Client: My target is a bacterial DUF1330 domain-containing protein. The site spans helices, a short strand and adjoining loops, and the binder is a nanobody.

Target: MPAYVVITREKTRNQAQLDQYKELAPASFKDHPVVFRARHGRQEVLEGAASENILILEFPSYEEAQAWYQSQEYQEASKHRFQGGDYRIILTEGISAS

Starting nanobody: EVQLLESGGGEVQPGGSLRLSCAASGFTLSDYLMSWYRQAPGKQREWVSIISPKGYTFYAESVKGRFTISRDNAKNTLYLQMSSLRAEDTAVYYCARYDFDFENDTRGKIRIYWGQGTLVTVKP

Modelled complex:
Amino acid sequence: MPAYVVITREKTRNQAQLDQYKELAPASFKDHPVVFRARHGRQEVLEGAASENILILEFPSYEEAQAWYQSQEYQEASKHRFQGGDYRIILTEGISAS
Amino acid sequence: EVQLLESGGGEVQPGGSLRLSCAASGFTLSDYLMSWYRQAPGKQREWVSIISPKGYTFYAESVKGRFTISRDNAKNTLYLQMSSLRAEDTAVYYCARYDFDFENDTRGKIRIYWGQGTLVTVKP
């Protein structure tokens, strides 16, 4: 069963901290097979809270996504994310492709 | 064309030191996330160390305090300084470039470009 991590940023608070997060976060994928399903594309908030950016990551399993999120490299990067912006991050199980 | 050429491998006694080099051509090394991996005989390839474009470094727990990743941007060369070497460090060591850019890359998958490897043997 694939799993998805949906990442939205509602507000930027400190661009220098977000820049640091963007510098450090890529190293967290070194041991984790990720596929980007949405990034850098058009977006529109049809209902609900504002969103400046959305990213959708696909992992081969829920457990692999958890391992990535909990990894030392991602947790170190995420300290800068917490200082840099207001985010919502949801891990969800996907549906098997046929 | 992207090329990564490792050198500096050889035989060394336990507790010894060795410096590996990776000459990069076809791209600017400091624009990319660069890494060292190793593969011992009969084992899966494992990550050793990584350096980010701005110079932040990360290490596998098994090598922390003994190995140092660095680069010389003028020579477009990545290094791995290895010290306090042990028998379990015996492996073919590979230089790797991540083809990865969150801001400008719309591809769905991350690609890794590999060098050909250099053998490090720590005598028993």

Consultant: All structures and binding effects here are predicted, not measured. Numbering runs sequentially along each chain, without an antibody scheme. Each variant is compared with the baseline, the best design so far.

Client: Is the effect of Leu33→Phe + Pro53→Met on affinity positive, negative or null?

Consultant: Negative, by prediction. Leu33 in CDR1 rests on the target's Pro26 and Ala27, while Pro53 in CDR2 grazes its Glu23. The larger side chains may crowd that helix, but the variant has no reliable pose to show it.

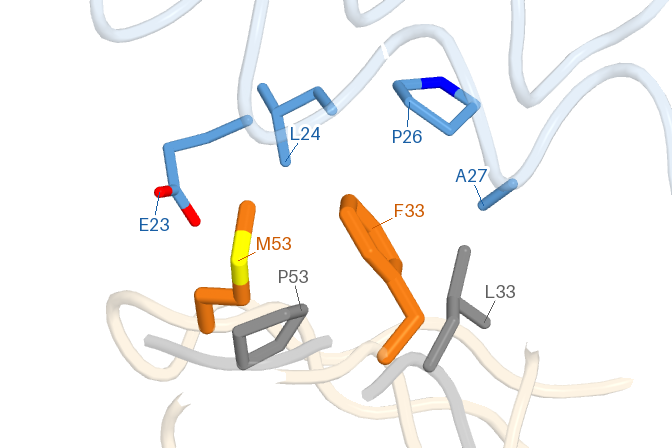
Leu33→Phe + Pro53→Met, with old side chains gray, new ones orange, and target Glu23, Leu24, Pro26 and Ala27 blue. Only one of the repeated predictions is pictured each time, with dashes for its possible hydrogen bonds; some don't hold up in repeat predictions, and the text doesn't count them.

Client: Does Phe102→Val + Gly108→Val, in CDR3, improve binding?

Consultant: Yes, predicted binding improves, and this becomes the baseline. Val108 adds a side chain against target Phe29, Val34 and Phe36, and its backbone hydrogen bond moves from Phe36 to Val34. Val102 keeps target Phe36 but gives up Pro26, Phe29 and a bond to His40. The whole nanobody shifts, and neither mutation can take sole credit.

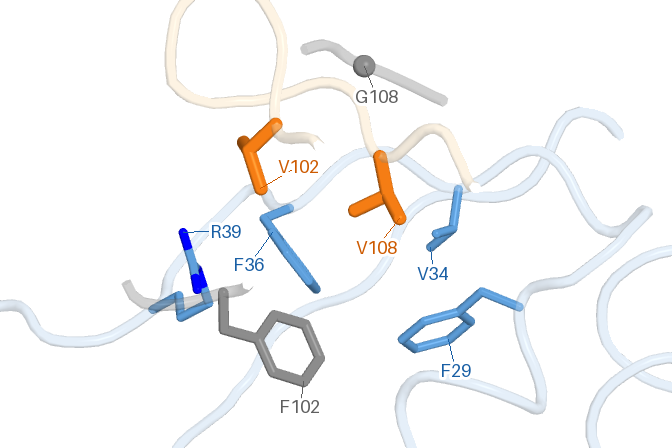
Phe102→Val + Gly108→Val by target Phe29, Val34, Phe36 and Arg39, with the old binder laid onto the new pose.

Client: Does Tyr98→Thr + Ile110→Leu help or hurt?

Consultant: It hurts predicted binding badly. In CDR3, Tyr98 lies against target Ala27, and Ile110 against target Phe29 and Lys30. Shrinking one and reshaping the other may undo that fit, though the variant cannot be placed with confidence.

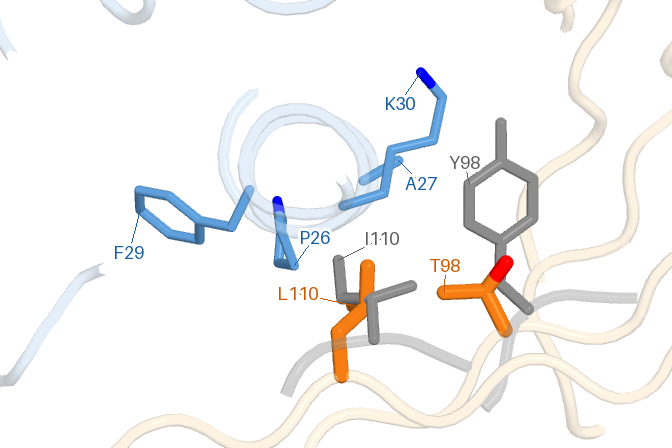
Tyr98→Thr + Ile110→Leu near target Pro26, Ala27, Phe29 and Lys30.

Client: Is the Thr106→Val + Val108→Leu version a better binder than the baseline?

Consultant: Yes, it's the better binder in the model, and both mutations carry forward. Val106 keeps its backbone bond to target Phe36 and adds packing against Val35, which suits a fully nonpolar side chain. Leu108 keeps the same partners as valine, perhaps filling the space more snugly.

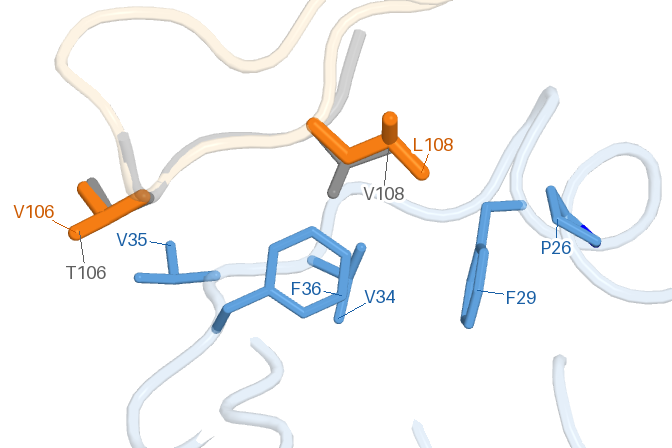
Thr106→Val + Val108→Leu with target Pro26, Phe29, Val34, Val35 and Phe36.

Client: What is the effect of Val102→Phe on affinity?

Consultant: Positive, as computed, so the baseline takes phenylalanine back. Valine meets only target Phe36, whereas the ring also reaches Arg39. This suggests the earlier paired gain owed more to position 108.

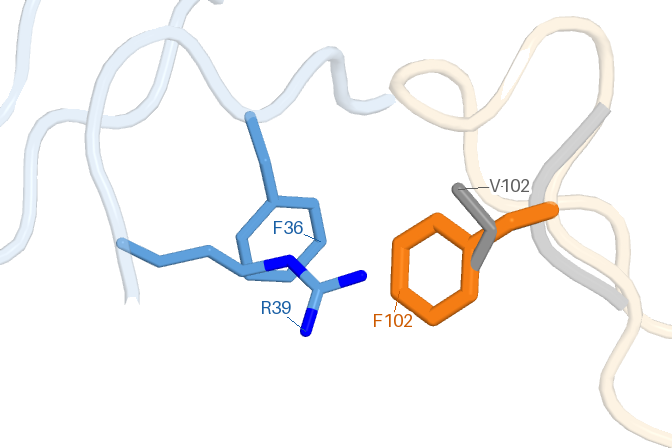
Val102→Phe beside target Phe36 and Arg39.

Client: Does Pro53→Arg + Tyr59→Ala, in CDR2, improve binding?

Consultant: No, predicted binding is worse. Arg53 only brushes target Glu23, as proline does, with no salt bridge. Ala59 loses tyrosine's faint contact with target Glu76, and the binder's Ile50 comes off target Leu24. The original residues may support the loop's shape.

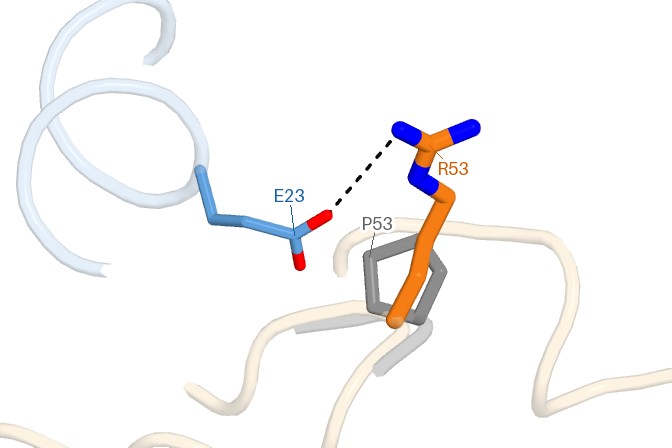
Pro53→Arg beside target Glu23.

Client: Does Ser52→Tyr + Phe102→Ile help or hurt?

Consultant: It's predicted to hurt greatly. Little Ser52 in CDR2 hydrogen-bonds to target Glu23, and Phe102 leans on target Phe36 and Arg39. Tyrosine may not fit in serine's place, but without a dependable pose that remains an inference.

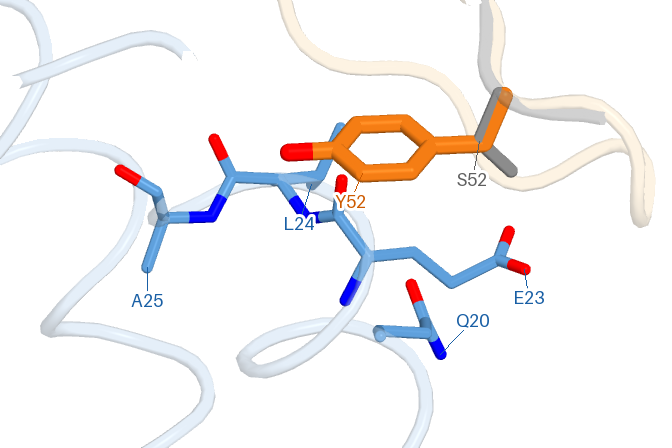
Ser52→Tyr near target Gln20, Glu23, Leu24 and Ala25, with the variant laid onto the earlier pose.

Client: Is the Phe102→Pro + Leu108→Phe version better than the baseline?

Consultant: No, it's expected to be a poorer binder. Pro102 loses target Phe36 and scarcely reaches Arg39. Phe108 keeps leucine's partners and adds target Pro26, but the binder's Phe100 and Val106 leave target Ala27 and Val35, respectively. Either mutation could be responsible.

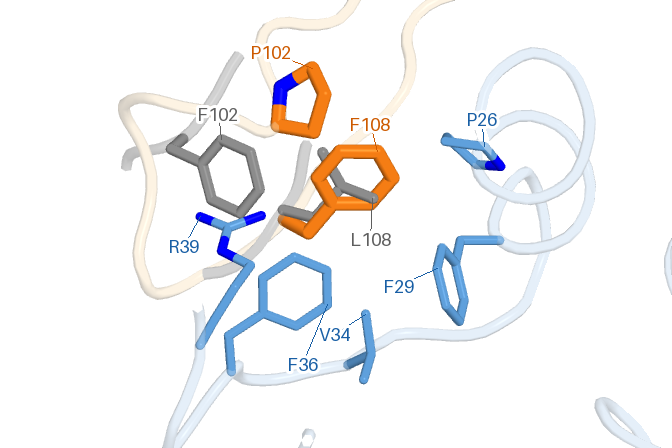
Phe102→Pro + Leu108→Phe among target Pro26, Phe29, Val34, Phe36 and Arg39.

Client: Is the effect of Ile50→Val + Leu108→Ile positive, negative or null?

Consultant: Strongly negative for predicted affinity. The shorter Val50 in CDR2 hardly reaches target Leu24, which isoleucine packs against. Ile108 retains target Phe36 but loses Phe29 and Val34, including the backbone bond. Branching near the backbone is unlikely to be the whole explanation, since valine at 108 makes those contacts.

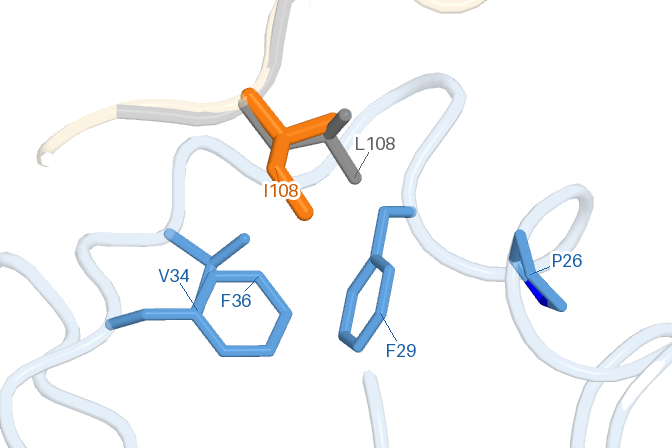
Leu108→Ile with target Pro26, Phe29, Val34 and Phe36.

Client: Does Phe58→Leu, in CDR2, improve binding?

Consultant: Yes, by a large predicted margin, making it the new baseline. Leu58 keeps target Leu24 and Glu76 and trades His80 for Ala77. The binder's Pro53, Tyr56 and Glu61 gain contacts with target Glu23, Leu24 and Gln72, respectively, although Ile50 leaves Leu24. The smaller side chain may let the loop settle better against the helices.

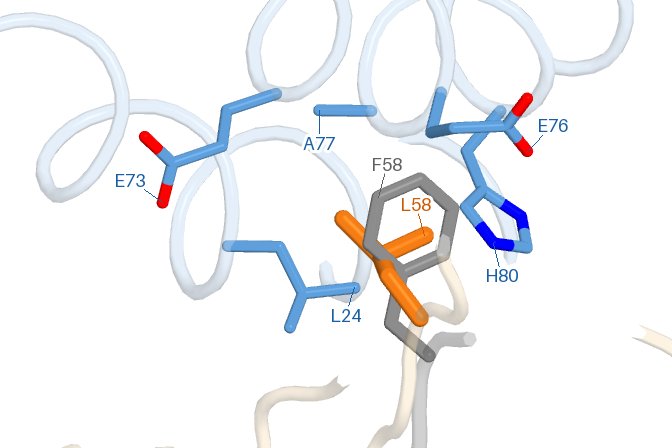
Phe58→Leu among target Leu24, Glu73, Glu76, Ala77 and His80.

Client: Does Tyr56→Arg + Tyr98→Val help or hurt?

Consultant: It hurts modelled binding severely. Arg56 in CDR2 still lies against target Gln20 and Leu24 and forms a salt bridge with Glu23. Val98 keeps target Ala27 but loses Lys30, and the binder's Val106 and Arg107 leave target Val35. New charge pairing apparently cannot replace the lost packing.

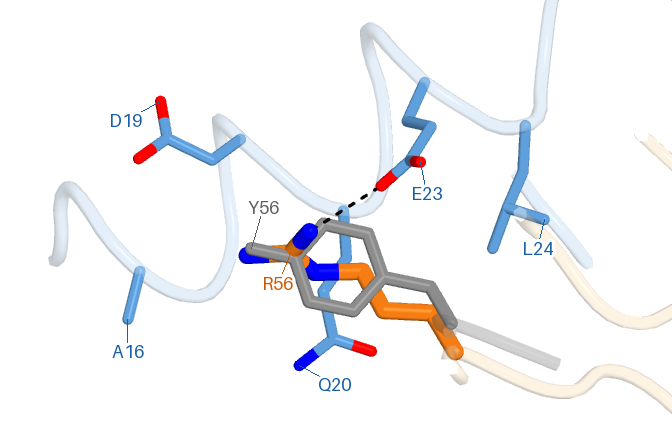
Tyr56→Arg near target Ala16, Asp19, Gln20, Glu23 and Leu24.

Client: Is the Arg107→Tyr version a better binder?

Consultant: No, they're predicted to be on par, so arginine stays. Either side chain at this CDR3 position rests on target Val35, suggesting the charge matters little. The binder's Tyr37 gains a hydrogen bond to target Glu73, while Val106 loses its packing and Leu108 its backbone bond.

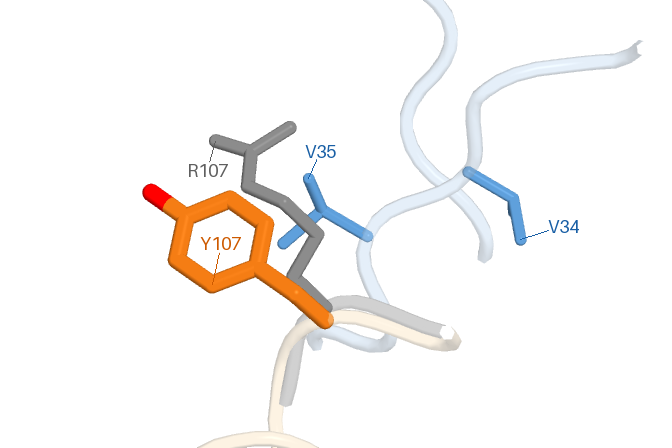
Arg107→Tyr beside target Val34 and Val35.

Client: What effect does Tyr98→Asp have on affinity?

Consultant: A negative one, by prediction. Tyrosine covers target Ala27 and Lys30. Aspartate forms a salt bridge with Lys30, but loses Ala27 and sits near the target's like-charged Glu73. The binder's Trp114 also leaves Lys30, and Leu108 loses its backbone bond. Repulsion and lost contacts probably outweigh the bridge.

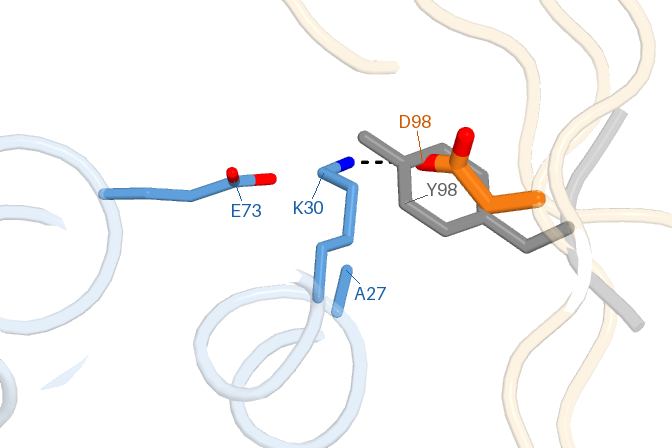
Tyr98→Asp with target Ala27, Lys30 and Glu73.

Client: Does combining them, Tyr98→Asp + Arg107→Tyr, improve binding?

Consultant: No, it makes computed binding much worse. Asp98 again pairs with target Lys30 close to Glu73, and Tyr107 rests on target Val35. Val106 loses its packing on top of the losses with aspartate alone, while the binder's Asp105 gains a salt bridge to target Arg39. These contacts don't fully explain so large a drop.

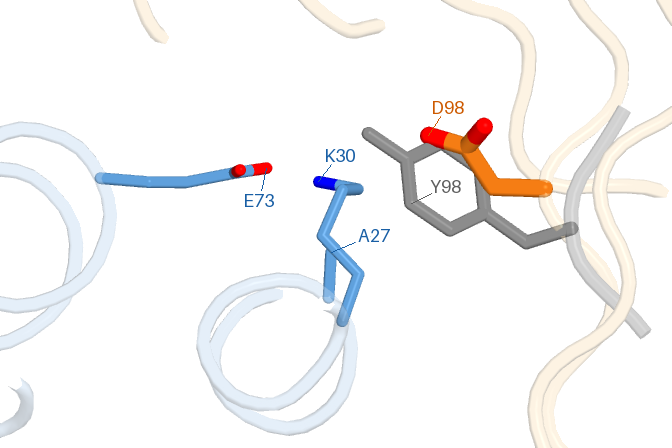
Tyr98→Asp in the paired variant, with target Ala27, Lys30 and Glu73.

Client: Does Phe102→Ile alone help or hurt?

Consultant: Neither, in the prediction, so phenylalanine stays. Isoleucine keeps target Phe36 and loses Arg39, so phenylalanine's advantage over valine may reflect hydrophobic bulk more than the Arg39 contact. It also points to Ser52→Tyr as the likely problem in that earlier pair, although the baseline has since changed.

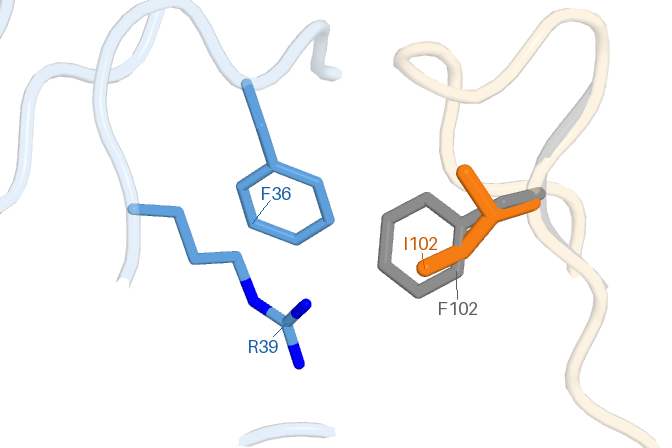
Phe102→Ile beside target Phe36 and Arg39.

Client: Is the Lys54→His + Tyr98→Asn version better than the baseline?

Consultant: No, it's a poorer binder in the model. His54 in CDR2 keeps lysine's packing and backbone bond with target Glu23 and adds another hydrogen bond. Asn98, however, loses target Ala27 and Lys30, and the binder's Trp114 leaves Lys30 too. Position 98 is the likelier cause, given the other replacements there.

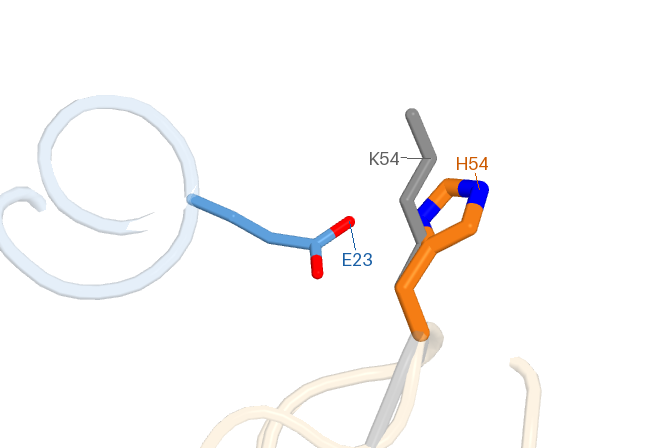
Lys54→His beside target Glu23.

Client: Which design comes out best overall?

Consultant: The one carrying Phe58→Leu + Thr106→Val + Gly108→Leu relative to the start. It is predicted to bind far better, with a confidently modelled interface.

Its sequence: EVQLLESGGGEVQPGGSLRLSCAASGFTLSDYLMSWYRQAPGKQREWVSIISPKGYTLYAESVKGRFTISRDNAKNTLYLQMSSLRAEDTAVYYCARYDFDFENDVRLKIRIYWGQGTLVTVKP

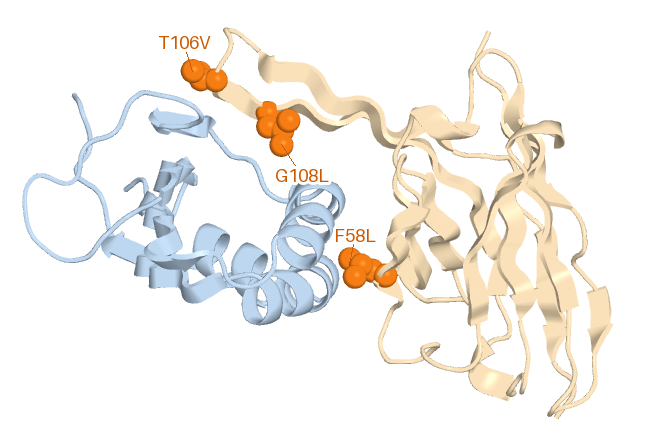
The whole final complex, with the target pale blue, the binder pale orange and side chains that differ from the start as orange spheres.

Client: What does this target want from a binder?

Consultant: Around the target's strand, the predictions favor backbone hydrogen bonds backed by nonpolar side chains: Leu108 against target Phe29, Val34 and Phe36, Val106 against Val35, and phenylalanine or isoleucine at 102 against Phe36. Position 107 accepts arginine or tyrosine.

On the helices, they favor leucine over phenylalanine at 58, between target Leu24, Glu76 and Ala77. They also favor keeping small, polar Ser52 and aromatic Tyr56 by target Glu23, and Tyr98 across target Ala27 and Lys30.

They argue against small or acidic replacements at 98, and against trading packing for a salt bridge. Bulk at 33, 52 or 53, trimming at 50 or 59, proline at 102, and isoleucine or phenylalanine at 108 also look unfavorable, though that evidence comes only from paired mutations.